# Nanobody variants against a Streptomyces peptidoglycan binding-like protein

The starting design is a 122-residue nanobody with no clearly defined position on its target, a peptidoglycan binding-like domain-containing protein from Streptomyces. Every structure and binding outcome here is computed rather than measured.

Target sequence: MNLLPARAAASAALTVSLLLGSAAAASAASAPAEPDLTGLSCGYDNRTPPPPVTLGAKGRTVMEARCLLTFWTGLQATEEEPRDVFGPDAESATRFFQEKRGLPGTGVVDAATWTELRHS

Starting nanobody: QVQLVESGGGVVQPGRSLRLSCAASGFTSSISQMGWYRQAPGKQRELVASISYRMGGTNYADSVKGRFTISRDNSKNTMYLQMNSLKPEDTAVYYCATNTFNLAIGTDYDHWGQGTQVTVSS

Computed backbone of the complex, before any changes:
Amino acid sequence: MNLLPARAAASAALTVSLLLGSAAAASAASAPAEPDLTGLSCGYDNRTPPPPVTLGAKGRTVMEARCLLTFWTGLQATEEEPRDVFGPDAESATRFFQEKRGLPGTGVVDAATWTELRHS
Amino acid sequence: QVQLVESGGGVVQPGRSLRLSCAASGFTSSISQMGWYRQAPGKQRELVASISYRMGGTNYADSVKGRFTISRDNSKNTMYLQMNSLKPEDTAVYYCATNTFNLAIGTDYDHWGQGTQVTVSS
Repeated sequence: MNLLPARAAASAALTVSLLLGSAAAASAASAPAEPDLTGLSCGYDNRTPPPPVTLGAKGRTVMEARCLLTFWTGLQATEEEPRDVFGPDAESATRFFQEKRGLPGTGVVDAATWTELRHS
Repeated sequence: QVQLVESGGGVVQPGRSLRLSCAASGFTSSISQMGWYRQAPGKQRELVASISYRMGGTNYADSVKGRFTISRDNSKNTMYLQMNSLKPEDTAVYYCATNTFNLAIGTDYDHWGQGTQVTVSS
């Protein structure tokens, strides 16, 4: 898992006193906006954010959106609109969620909507 | 675990009203949704109404829209189904159900009550 790009300049300490490095700071600094701020994930699509989801979409990104919409709005799958299909029920639930969160009620799970769906 | 107890069923004449209650106890903090299902003799169990635990969004079967109202009290541990203008075709065993948030399997109802009989007949 080489997940960390090099350095963040947290460098060092040097020169930039912080470096200390501040370094150190880095250290510390590593923390604030932890992904914990997102709070919620169903595990079907962990991208931040996943791609937008619109009426007619299918697949694992839809499963993520529907799972989060169930948590917030009570959306349920049916034989006509199963858990991997973004149909009219999911669109309506998205509009409802958007209105409750002060977002435009488009019914499209856009980046802002994804952020709010994951905000606990 | 969550435990659900329904009450309020009975025998009534057409056009009358009943109010069903579903009291939830146990570990309720993970509930995401509550709902009422019904099963008439010889038929499959069907959703009647559901309510989102967090945002209060409701959903109703077409056959009951305008006549039935799902609600929750302020304690959030008791759900009600107000059933007005009852018809013989509303005769069924009514079950309350909840589900909890489950990251791995998506939406489903995890917990069910034992059911309460509603009979609408003259």

Numbering runs sequentially along each chain and follows no antibody scheme. Mutations are always in the binder, and target residues are identified as such.

Round 1. When F101W is introduced, the predicted complex is weaker. This enlarges an aromatic side chain in CDR3, but neither version settles convincingly on the target, so contacts cannot explain the loss. The starting design remains the incumbent, the best so far.

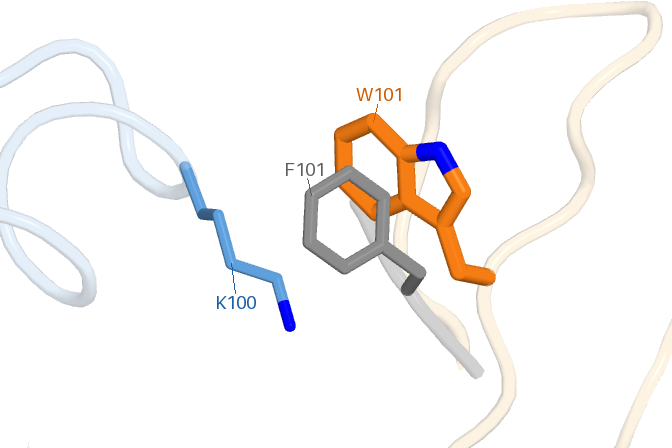
F101W near target K100, with the old binder laid onto the new pose (in close-ups, the old side chain is gray, the new one orange and target residues blue). Dashes in these pictures mark polar contacts in a single prediction; a bond that most other predictions lack is treated as absent in the text.

Round 2. Versus the incumbent, the A104L variant is predicted to bind about equally well. The new CDR3 leucine finds no consistent partner on the target, which may be why its extra hydrophobic surface buys nothing. Alanine stays.

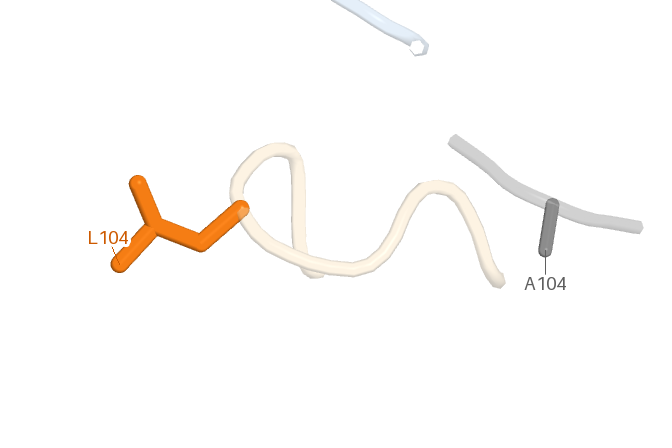
A104L, with the old binder laid onto the new pose and no target residue close enough to draw.

Round 3. When Q33T and G106Y enter the incumbent, predicted binding declines. CDR1 gets a shorter, branched side chain, while CDR3 trades a flexible glycine for a ring. Placement is uncertain before and after, so neither mutation can be singled out, and both are dropped.

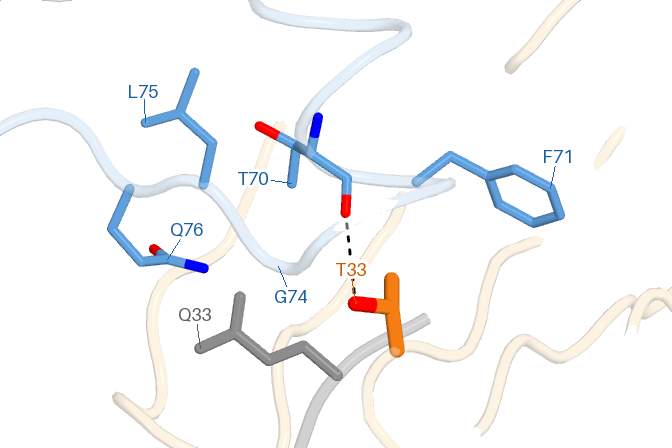
Q33T with target T70, F71, G74, L75 and Q76.

Round 4. The computed verdict on S32W is worse binding. A small CDR1 hydroxyl gives way to a bulky indole, but with the binder still lacking a reliable position, the cause is unclear. Serine stays.

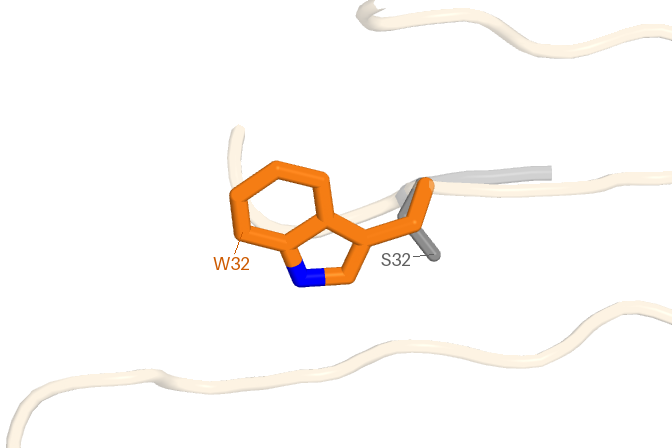
S32W, with the old binder overlaid on the new pose and no target residue within drawing range.

Round 5. With G57D, the modelled complex is tighter. The binder now takes a definite position, with D57 in CDR2 against F96 on a target helix. Aspartate is no natural partner for a phenyl ring, so the benefit may come from simply having a side chain here, or from a less flexible backbone. This variant becomes the incumbent.

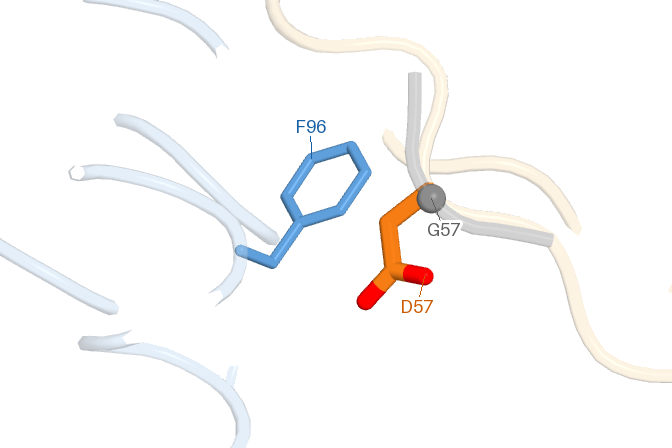
G57D beside target F96, with the old binder laid onto the new pose.

Round 6. Against the incumbent, the M55W and D108W variant is expected to be a far weaker binder. M55 in CDR2 had nestled among target W72, F96, F97 and K100, while D108 in CDR3 only grazed target Q76. Now the defined pose is lost. Crowding at 55 is plausible, though the pair cannot be separated, and neither is kept.

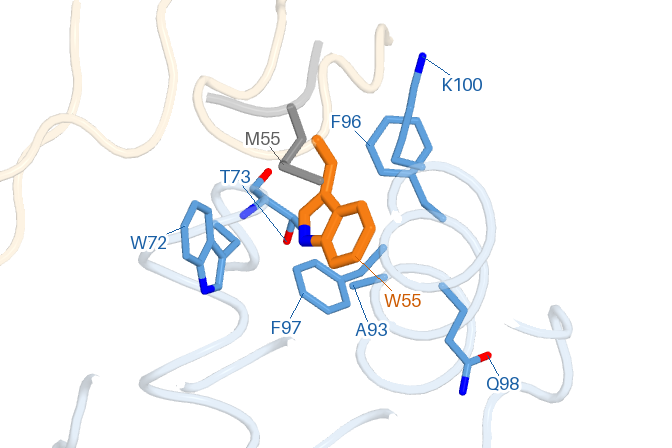
M55W laid onto the earlier pose, among target residues including W72, F96, F97 and K100.

Round 7. When Q33L goes into the incumbent, predicted binding improves. The glutamine lay against target L3, whereas the leucine meets target G74 and Q76 in a shifted pose. Binder Y37 loses its hydrogen bond to the backbone of target L3, and binder N99 also leaves that residue, but binder M55 gains target R101. A nonpolar side chain may favor this seating toward the helices. Q33L is carried forward.

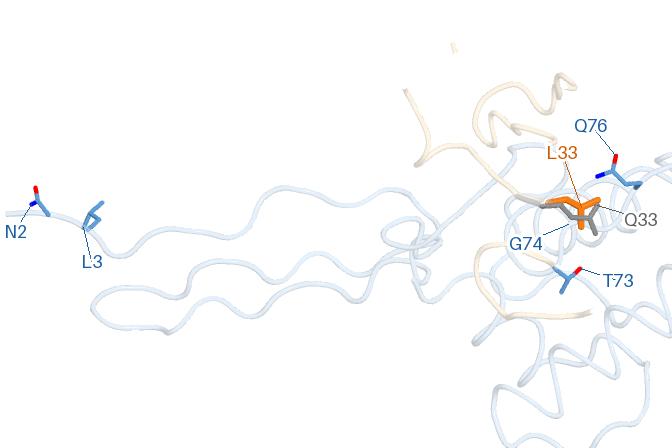
Q33L with target N2, L3, T73, G74 and Q76.

Round 8. For D57W with L103M, the computed verdict is greatly improved binding. The pose moves again. Where aspartate met only target F96, tryptophan also covers T73, S92 and A93. In CDR3, methionine keeps the leucine's partners, target C42 and F71, and adds L40, S41 and L68. Both plausibly bury more surface, but neither can claim the gain alone. Both join the incumbent.

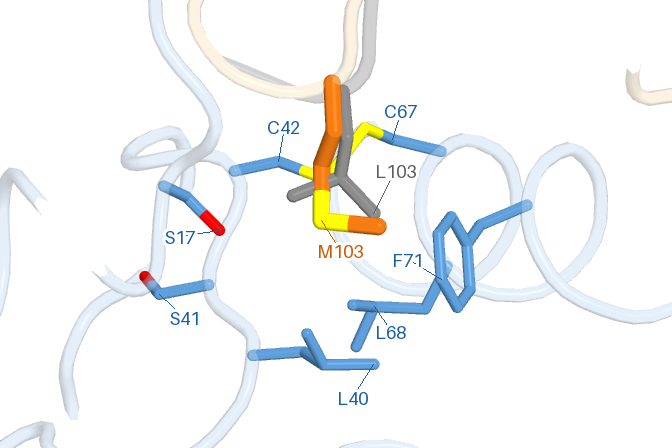
L103M near target L40, S41, C42, L68 and F71, with the old binder laid onto the new pose.

Round 9. When F101V, M103L and I105A are introduced, the predicted complex is tighter. Valine at 101 keeps target T70 and F71 but gives up C67, and the restored leucine at 103 reaches just target L40 and F71. Alanine at 105 brushes target C42 and Y44, where isoleucine had no stable contact. As the pose adjusts, the backbone of binder G106 gains a hydrogen bond to target Y44. Together, the more compact side chains may let CDR3 seat better. All three are kept.

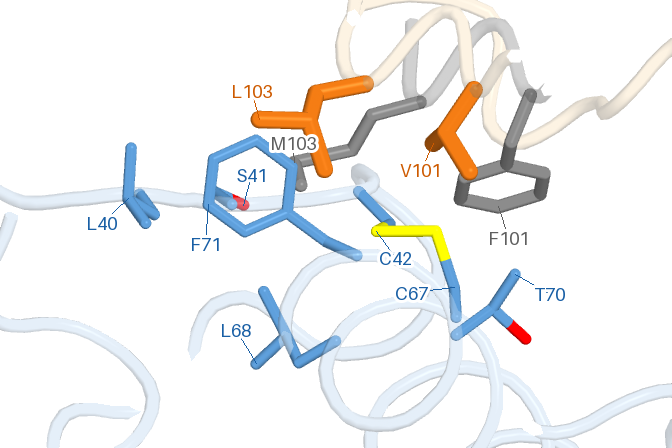
M103L and F101V with target residues including L40, C42, C67, T70 and F71.

Round 10. Versus the incumbent, W57S is predicted to give an equally good binder. The pose shifts, and serine retains target F96 while losing T73, S92 and A93. The indole's broad footprint therefore seems dispensable in this background, a caution against crediting it for round 8. With no gain from the swap, W57 stays.

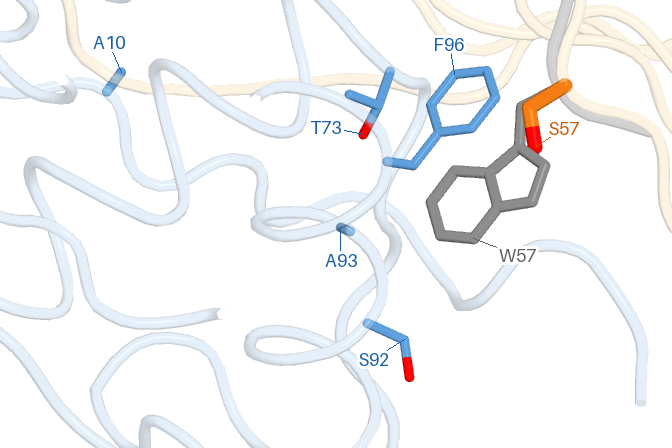
W57S with target A10, T73, S92, A93 and F96.

Round 11. When T98E, L103V and D110V enter the incumbent, predicted binding falls sharply. Within CDR3, T98 had no regular target partner, L103 rested on target L40 and F71, and D110 skimmed target Q76. The variant cannot be placed reliably. Valine might be too short at 103, or the rearranged charges might disturb the loop. All are discarded.

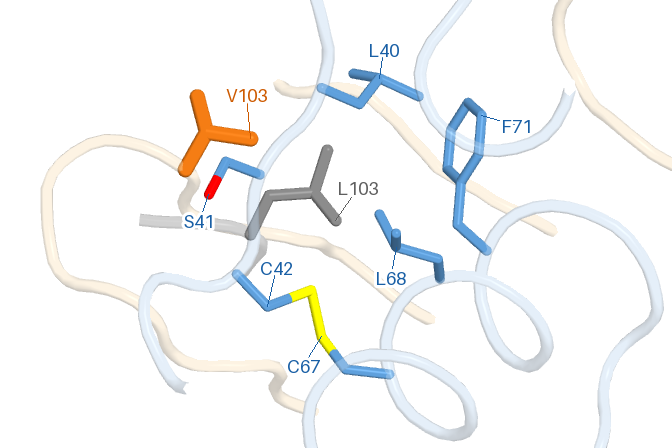
L103V with target L40, S41, C42, C67, L68 and F71.

Round 12. The computed verdict on S32A is improved binding. Serine touched target T70 and F71, while alanine touches only T70, so the contacts alone do not explain the gain. Perhaps it helps to avoid burying a hydroxyl in a fairly nonpolar spot while keeping the side chain small, as tryptophan did not in round 4. S32A is carried forward.

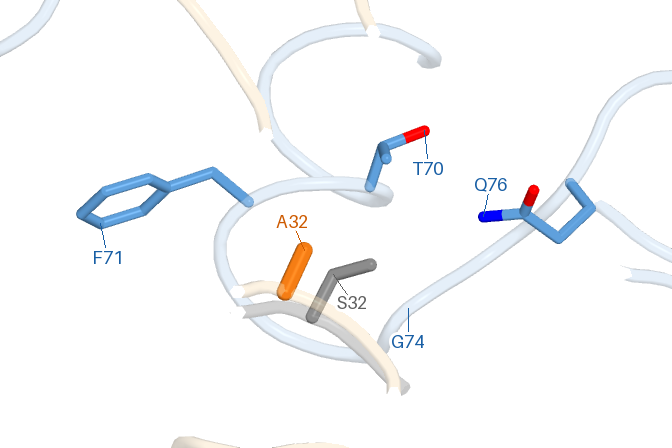
S32A with target T70, F71, G74 and Q76.

Round 13. With M55W alone, the modelled complex is weaker. Tryptophan still meets target W72, F96, F97 and K100, but the binder shifts and the contact with target R101 disappears. Flexible methionine probably fits between these rings and long basic side chains better than a rigid indole does. M55 stays.

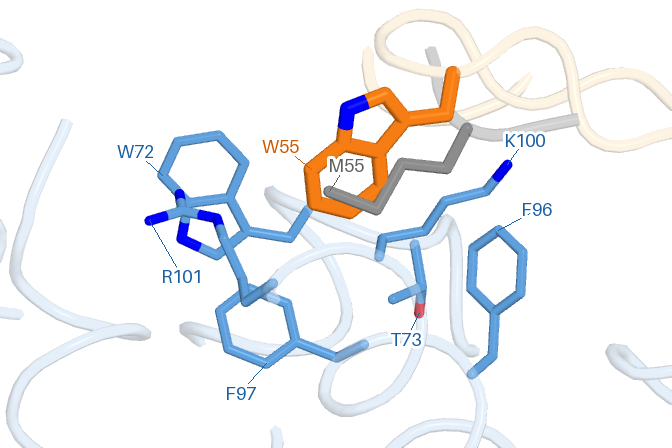
M55W with target W72, T73, F96, F97, K100 and R101.

Round 14. Against the incumbent, the S52R, L103I and G106V variant is expected to bind far more weakly. S52 in CDR2 had sat against target T73, binder L103 against target L40 and F71, and the backbone of binder G106 had bonded to target Y44. No dependable pose survives. Arginine's bulk or the new branching near the CDR3 backbone could be responsible, and none of the mutations is retained.

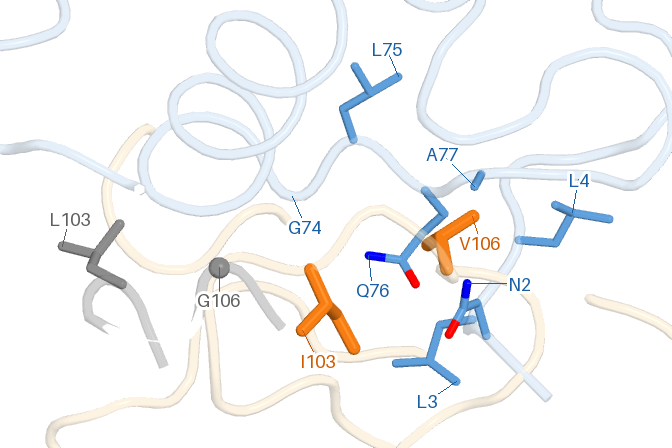
L103I and G106V laid onto the earlier pose, with target residues including N2, L3, L4, G74 and Q76.

Round 15. When M55S and D110L go into the incumbent, predicted binding declines steeply. M55 had spanned target W72, F96, F97, K100 and R101, whereas binder D110 made only glancing contact with target N2, L3 and Q76. The variant has no settled position. Losing methionine's reach is the obvious suspect, but round 11 also made 110 hydrophobic and fared similarly, so that change may contribute. The incumbent stands.

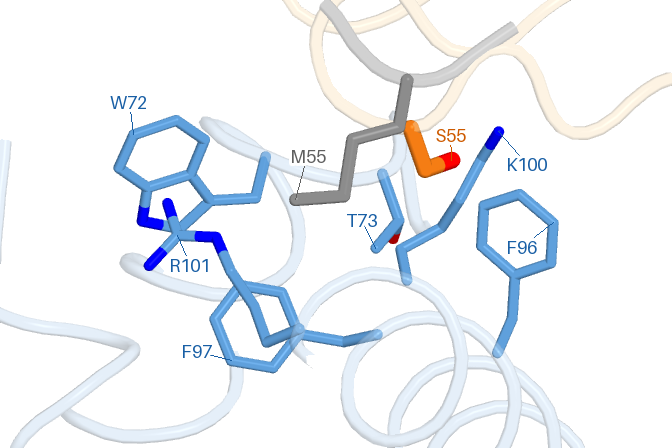
M55S laid onto the earlier pose, with target W72, T73, F96, F97, K100 and R101.

The best design overall is the round 12 variant, which differs from the start by S32A, Q33L, G57W, F101V and I105A. It is predicted to bind far better than the start, through a confidently modelled interface.

Final nanobody: QVQLVESGGGVVQPGRSLRLSCAASGFTSSIALMGWYRQAPGKQRELVASISYRMGWTNYADSVKGRFTISRDNSKNTMYLQMNSLKPEDTAVYYCATNTVNLAAGTDYDHWGQGTQVTVSS

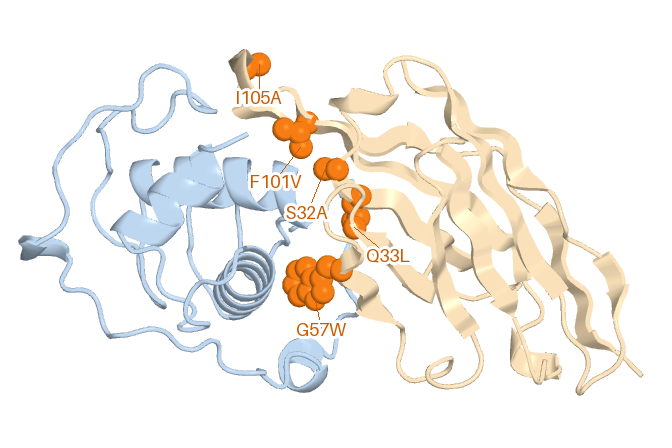
The final complex, with the target pale blue, the binder pale orange and side chains that differ from the start as orange spheres.

The predictions favor a binder that covers the target's helical aromatics, F71, W72, F96 and F97, with mostly medium-sized side chains. In CDR2, methionine suits position 55, where it lies among target W72, F96, F97, K100 and R101. Beside it, binder R54 rests on target F71 and W72 and hydrogen-bonds to the F71 backbone, while the small binder S52 meets target T73. Position 57 seems to need a side chain that reaches target F96, with serine serving about as well as tryptophan.

In CDR1, the models prefer alanine at 32 against target T70 and leucine at 33 against target G74 and Q76. In CDR3, they favor V101, L103 and A105 as a set, with the valine on target T70, the leucine on target L40 and F71, and the backbone of binder G106 bonded to target Y44. Binder N99 hydrogen-bonds to target Q76. The framework contributes too, with Y37 bonding to the backbone of target L4 and L47 resting on target P5.

The predictions argue against tryptophan at 55 and, in the starting background, at 32 and 101. Serine at 55, arginine at 52, beta-branched residues at 103, larger residues at 106 and hydrophobic ones at 110 also look risky, though each was tried only alongside other mutations.